Side-chain replacements in a nanobody designed against a DUF3906 family protein

The target was a DUF3906 family protein from Bacillota: MRRIQFACLEQTIHFTMKEDIPHDEAQHYLRLEVEEYKNRMQAKRVKHRVLEEIEQPDGTILLKIKKQYNAYPCGTYLED

The starting nanobody, numbered sequentially along its chain, was: QVQLVESGGGSVQPGGSLRLSCVVSGYTDSVALMGWFRQVPGKGLEWVSGISTLTGNTYYADSVKGRFTISQDNAKNTVYLQMNSLKPEDTAMYYCAALSFDLDGGRSEYYWGKGTQVTVSS

Computed backbone of the complex, before any changes:
């Protein structure tokens, strides 16, 4: 019997660039990063739900998600 | 940890070609994107090209489309940048970069090589 029955992570991930890159190139690249993050969760069969994806005025992106932790069942935590 | 070692830089005349290599080592299973950035002294870093390690999809900045080709050899943990029809404007220090995702911790990390110089001049 596992000690943990259900677990779910809720995270806000700030996709930023530290380097000086022209705004439209930086935002394009950051969109690619967000897309690849989602693709990787899908490919690894990490259950997840994107709550918010916000492109900020400074060109950075906030991704708010709920996701499966360490293969534990999510129960109802992934809902809402 | 991910470590990156570039090679293949050098000097070439306009219209010439060079092939950059980037050997990746360490915990590569978490690496989602590989790519190349370049920097001219006194200017900001410019993204050049990227490749998804998962899908194999390739991406290019408009300034290099049609002239540069990124590819990967997963058996050798190596990413290549074939640079054709080189222009003086392509002169820069070229950096290999890896974007690593820690899906459990919810963070990402950039890993950078030390760079390889490309010089295009007559």
């Amino acid at each position: 019997m596992r000690r943990i029955q259900f677990a779910c992570l809720e995270q806000t991930i700030h996709f930023t660039m530290k380097e000086d890159i022209p705004h439209d190139e930086a935002q394009h690249y950051l969109r690619l990063e967000v897309e690849e993050y989602k693709n990787r969760m899908q490919a690894k069969r990490v259950k997840h739900r994107v709550l918010e994806e916000i492109e900020q005025p400074d060109g950075t992106i906030l991704l708010k998600i709920k996701k499966q932790y360490n293969a534990y069942p999510c129960g109802t935590y992934l809902e809402d | 940890q991910v470590q990156l070692v570039e090679s293949g830089g050098g000097s070439v005349q306009p219209g010439g070609s060079l092939r950059l290599s980037c050997v990746v080592s360490g915990y590569t299973d978490s690496v989602a994107l590989m790519g190349w950035f370049r920097q001219v002294p006194g200017k900001g870093l410019e993204w050049v090209s990227g490749i998804s390690t998962l899908t194999g999809n390739t991406y290019y900045a408009d300034s290099v489309k049609g002239r540069f080709t990124i590819s990967q050899d997963n058996a050798k943990n190596t990413v290549y940048l074939q640079m054709n029809s080189l222009k003086p404007e392509d002169t820069a220090m070229y950096y290999c970069a890896a974007l690593s995702f820690d899906l459990d911790g919810g963070r990402s990390e950039y890993y950078w090589g030390k760079g390889t110089q490309v010089t295009v001049s007559s």

Every structure and effect reported here came from computational prediction, and none was measured.

With Val31His + Phe101Thr on the binder, predicted affinity matched that of the parent sequence, meaning the best design so far. Neither the starting design nor this variant, with its more polar CDR1 and CDR3, could be placed reliably on the target, so there were no contacts to interpret. Neither replacement was kept.

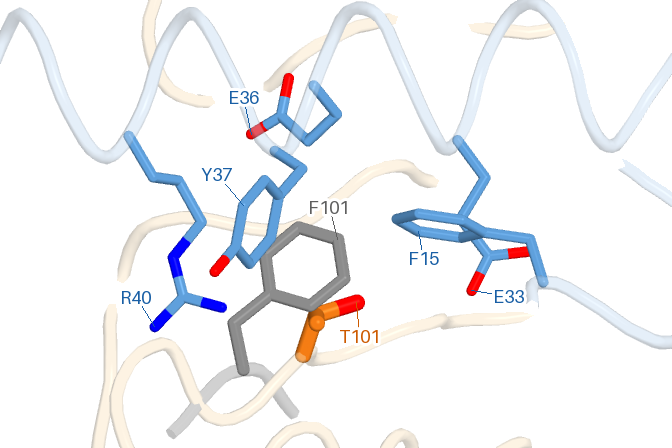
The binder's Phe101Thr replacement is shown with the old side chain gray, the new one orange and target residues Phe15, Glu33, Glu36, Tyr37 and Arg40 blue. In every panel, a dashed line is a polar contact in that particular model; the text goes by what most predictions agree on, which may be fewer bonds.

Taken alone, Asp29Tyr was predicted to leave binding about where it was. Trading an acid in CDR1 for an aromatic ring left the binding mode unresolved, and Asp29 stayed.

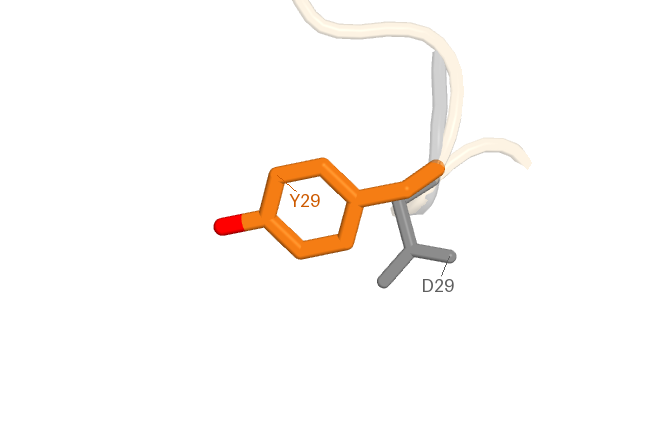
Asp29Tyr is shown with the old binder laid onto the new pose, with no target residue near enough to draw.

The Asp104Pro variant, modelled in complex with the target, seemed no different as a binder. Proline removes a charge and restricts the backbone, but putting it in CDR3 produced no convincing complex, and it was dropped.

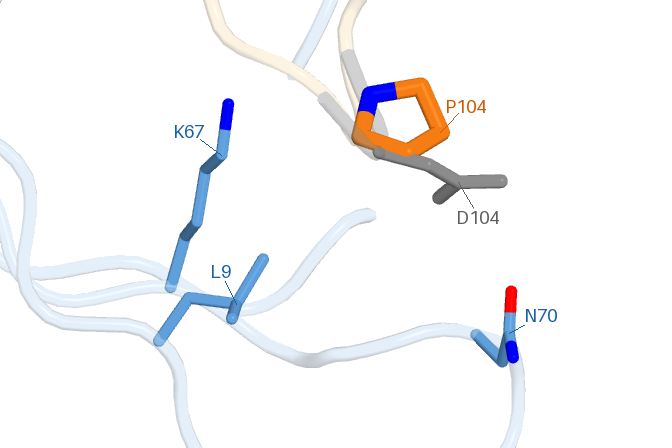
Asp104Pro is shown with target Leu9, Lys67 and Asn70.

In the Asp29Lys + Tyr110Ala variant, predicted recognition of the target was essentially unchanged. The pair reversed a charge in CDR1 and removed a ring from CDR3. The nanobody's placement remained uncertain, and the parent sequence stood.

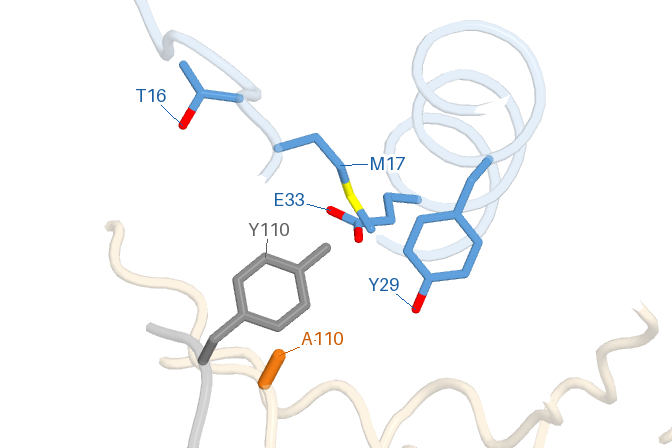
Tyr110Ala is shown with target Thr16, Met17, Tyr29 and Glu33.

With Leu103Ile on the binder, computed affinity was level with that of the parent sequence. This only moved the branch point of a hydrophobic CDR3 side chain. No dependable interface emerged, and leucine was retained.

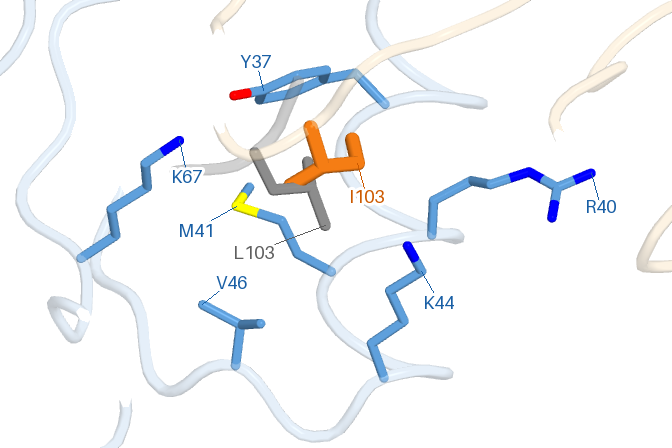
Leu103Ile is shown with target Tyr37, Arg40, Met41, Lys44, Val46 and Lys67.

On its own, Leu33Phe gave a variant expected to bind about as tightly as the parent sequence. The larger hydrophobic group in CDR1 did not settle how the proteins might meet, and it was not carried forward.

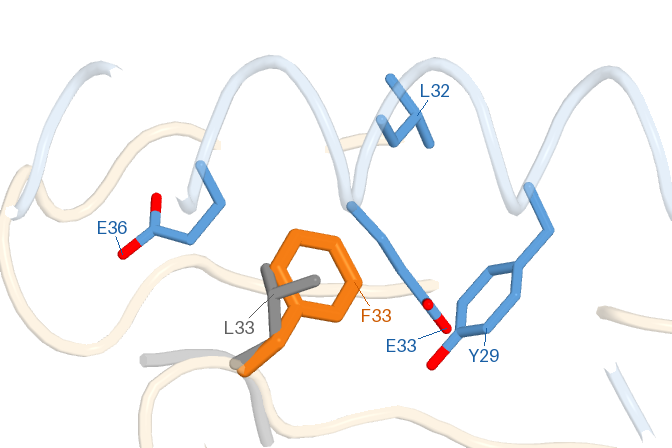
The binder's Leu33Phe is shown with target Tyr29, Leu32, Glu33 and Glu36.

The Tyr110Gln variant, modelled with the target, was seemingly a stronger binder. Where the parent sequence had lacked a credible binding mode, Gln110 in CDR3 now hydrogen-bonded to the backbone of target Thr16, in a loop, and to target Glu33, on a helix. Glutamine carries an amide that can both donate and accept hydrogen bonds at the end of a flexible arm. That probably let it bridge these sites in a way that rigid tyrosine, or the alanine tried earlier in a pair, could not. This variant became the parent sequence.

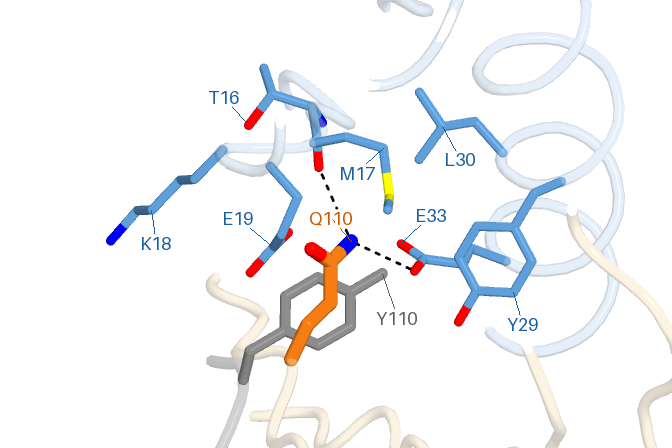
Tyr110Gln is shown with target Thr16, Met17, Lys18, Tyr29 and Glu33.

In the Ser108Ala variant, predicted recognition of the target was intact but no better. Neither serine nor alanine made a consistent target contact from this CDR3 position, so the hydroxyl apparently mattered little in this background. Ser108 stayed.

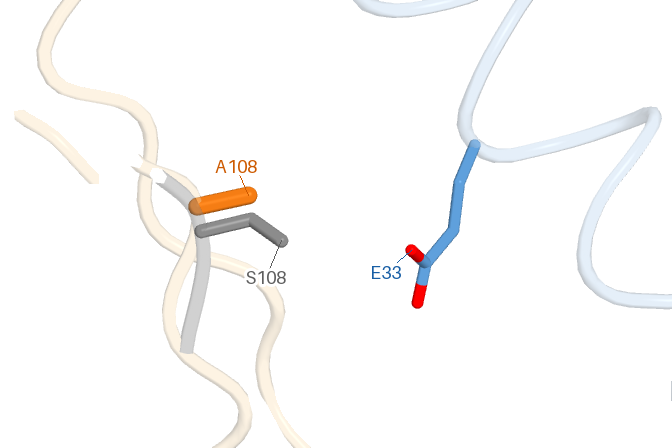
Ser108Ala is shown with target Glu33.

With Leu99Ala on the binder, predicted affinity increased relative to the parent sequence. Both the old and new CDR3 side chains rested against target Glu33, and the gains appeared around them. Binder Leu33 and Phe101 now also met target Glu33, while Gln110 added a hydrogen bond to the backbone of target Lys18. The likely explanation was that leucine had acted as a spacer, and trimming it let its neighbours close in. Ala99 was carried forward.

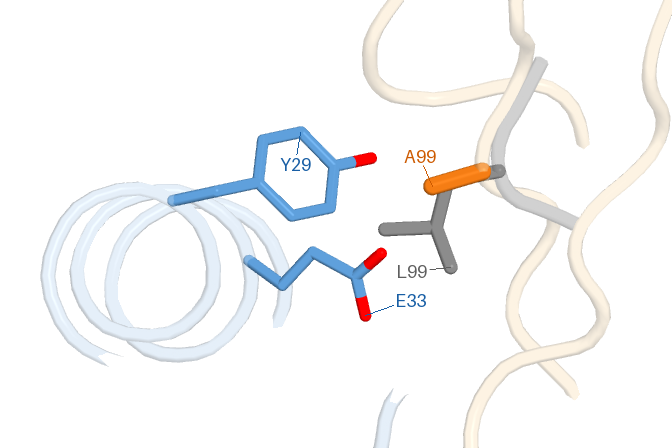
Leu99Ala is shown with target Tyr29 and Glu33.

Taken alone, the Leu103Phe variant was predicted to bind about as tightly as the parent sequence. Leucine lay against target Tyr37, Arg40 and Met41, with its backbone hydrogen-bonded to target Lys67. Phenylalanine preserved all of this and also reached target Lys44. Contacts with target Arg40 were reshuffled, as binder Ala32, Thr53 and Leu54 gained them and binder Asp29 and Phe101 lost them. Binder Glu46 also moved away from the like-charged target Glu25. These shifts apparently brought no net benefit, and Leu103 remained.

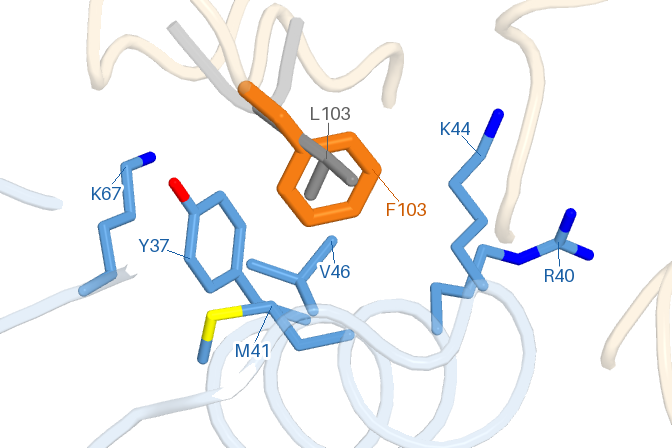
Leu103Phe is shown with target Tyr37, Arg40, Met41, Lys44 and Lys67.

The Gln110Asn variant, modelled in the complex, was seemingly a weaker binder. Asparagine held on to the hydrogen bond with target Glu33, but lost the bonds to the target backbone at Thr16 and Lys18, along with the packing against Met17. It offers the same amide on an arm one methylene shorter, so it was probably unable to span helix and loop together. Gln110 was retained.

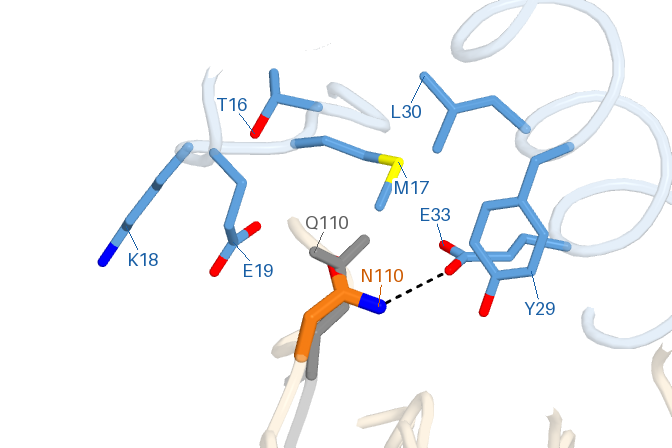
Gln110Asn is shown with target Thr16, Met17, Lys18 and Glu33.

When Ser108Ala was tried again, now in the parent sequence carrying Ala99, predicted recognition of the target was better. In this background serine hydrogen-bonded to target Glu33, whereas alanine sat against the ring of target Phe15. A small nonpolar contact may have been worth more than another hydrogen bond to a glutamate that Gln110 already served. The same replacement had been neutral before Leu99Ala, which suggested that closer seating of CDR3 had brought position 108 into play. Ala108 joined the parent sequence.

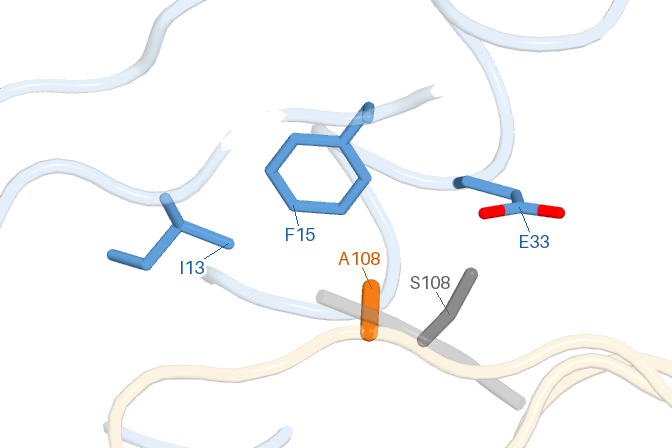
Ser108Ala is shown with target Ile13, Phe15 and Glu33.

With Gln110Arg on the binder, predicted affinity roughly matched that of the parent sequence. Arginine still reached the target's Thr16 backbone and Met17. It gave up the contacts with target Lys18, but lay against Tyr29 and formed salt bridges with Glu19 and Glu33. In the binder framework, Trp112 gained a hydrogen bond to target Glu19, and Leu45 traded packing against target Ile21 for a backbone-to-backbone hydrogen bond with target Asp20. A long, flexible side chain with a polar tip thus seemed to suit the site, although the cost of stripping water from charged groups may have offset the salt bridges. Glutamine stayed.

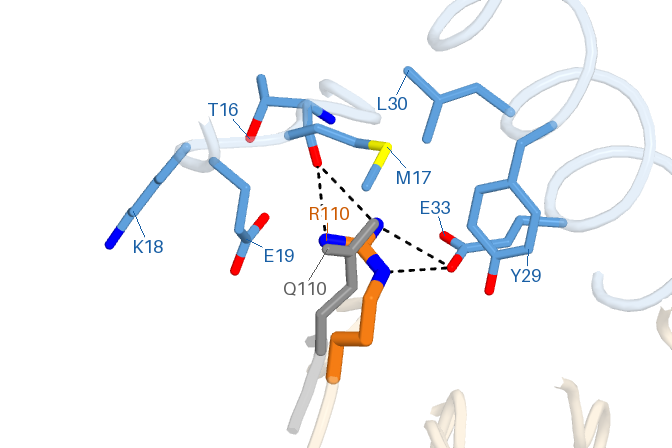
Gln110Arg is shown with target Thr16, Met17, Lys18, Glu19, Tyr29 and Glu33.

Taken together, Ala99Ser + Phe101Ala gave a variant predicted to bind far less tightly than the parent sequence. Phe101 had spanned target Phe15, Glu33, Glu36 and Tyr37, whereas alanine touched only Tyr37, and binder Leu103 lost contact with target Met41. New interactions did not compensate, including hydrogen bonds from Ser99 to target Tyr29 and Glu33, from the Leu103 backbone to target Tyr37, and from Trp112 to target Glu19. The gap left by the ring was a plausible cause, but neither replacement was tested separately, so a polar group at position 99 could also have been costly. Both were discarded.

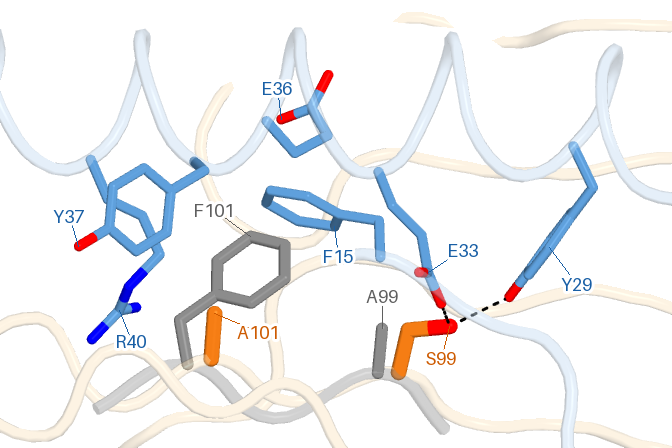
Ala99Ser + Phe101Ala is shown with target Phe15, Tyr29, Glu33, Glu36, Tyr37 and Arg40.

The Ser52Arg variant, modelled against the target, appeared to be a weaker binder. Serine in CDR2 had hydrogen-bonded to target Glu36, and arginine instead pressed against that residue and formed a salt bridge with it. However, binder Leu33 lost contact with target Glu36, and binder Leu54 came away from target Asn39 and Ala43. The charge was complementary, but the added bulk probably pushed the neighbouring residues off the helix. Ser52 was kept.

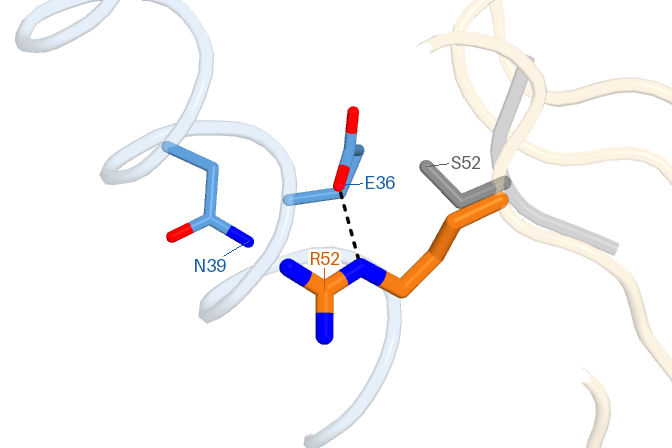
Ser52Arg is shown with target Glu36 and Asn39.

In the Phe101Trp variant, predicted recognition of the target was poorer. Tryptophan still covered target Glu33, Glu36 and Tyr37, but both it and binder Ala108 lost touch with target Phe15. Alongside the earlier pair containing Ala101, this suggested a site shaped for phenylalanine, where a larger ring disturbed the fit. The parent sequence kept Phe101.

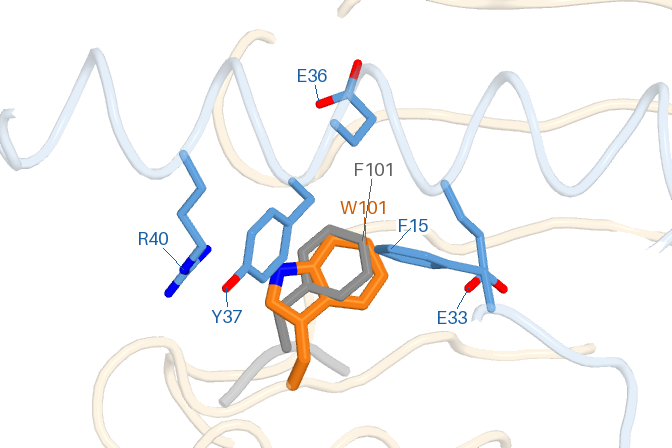
Phe101Trp is shown with target Phe15, Glu33, Glu36, Tyr37 and Arg40.

With Asp104Glu + Gly105Arg on the binder, predicted affinity increased relative to the parent sequence. Position 104 hydrogen-bonded through its backbone to target Gln11 both before and after, and position 105 only grazed Gln11 as either glycine or arginine. The contacts therefore did not explain the gain, and neither CDR3 replacement could be credited separately. Both were carried forward.

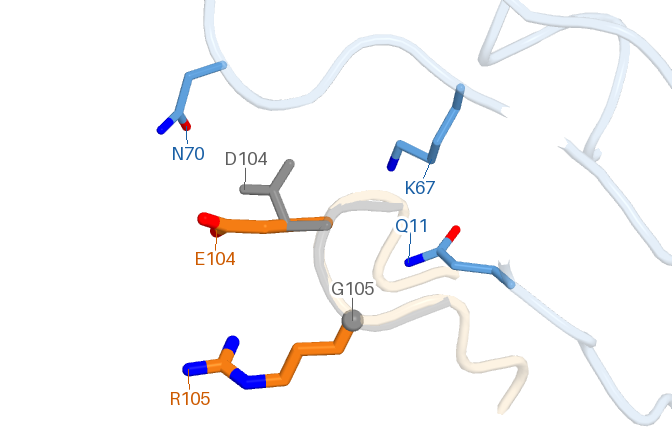
Asp104Glu + Gly105Arg is shown with target Gln11, Lys67 and Asn70.

The best design overall carried Leu99Ala + Asp104Glu + Gly105Arg + Ser108Ala + Tyr110Gln, all in CDR3. It was predicted to be a far better binder than the starting nanobody, and its interface was modelled with confidence.

Its sequence was: QVQLVESGGGSVQPGGSLRLSCVVSGYTDSVALMGWFRQVPGKGLEWVSGISTLTGNTYYADSVKGRFTISQDNAKNTVYLQMNSLKPEDTAMYYCAAASFDLERGRAEQYWGKGTQVTVSS

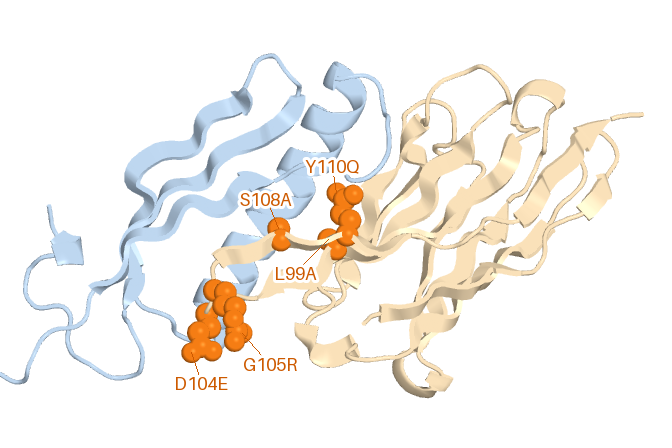
The whole final complex is shown with the target pale blue, the binder pale orange and the side chains that differ from the start as orange spheres.

Overall, the predictions favored a CDR3 fitted closely against the target's helical face around Glu33 and the neighbouring stretch from Phe15 to Lys18. Binder position 110 called for a long, flexible hydrogen-bond donor, with glutamine and arginine about equal. Position 101 did best with phenylalanine, and position 99 with alanine. Alanine at 108 helped once 99 had been trimmed. Position 103 accepted leucine or phenylalanine against target Tyr37, Arg40 and Met41, while Glu104 and Arg105 were favored as a pair for reasons that remained unclear.

Outside CDR3, the models preferred small, polar Ser52 to arginine opposite target Glu36, with binder Leu54 lying along the helix. Binder Val31, Ala32 and Thr53 gathered around target Arg40, and binder Leu33 met target Tyr29, Leu32 and Glu33. The hydrophobic framework residues Phe37, Leu45, Trp47 and Trp112 covered a target surface including Met17, Ile21 and Tyr29, although no replacement tested them.

The predictions disfavored shortening binder Gln110 to asparagine, enlarging Phe101 to tryptophan, putting arginine at 52 and, most strongly, combining Ser99 with Ala101. On this target, an added hydrogen bond or salt bridge did not improve predicted binding when the packing around it was lost.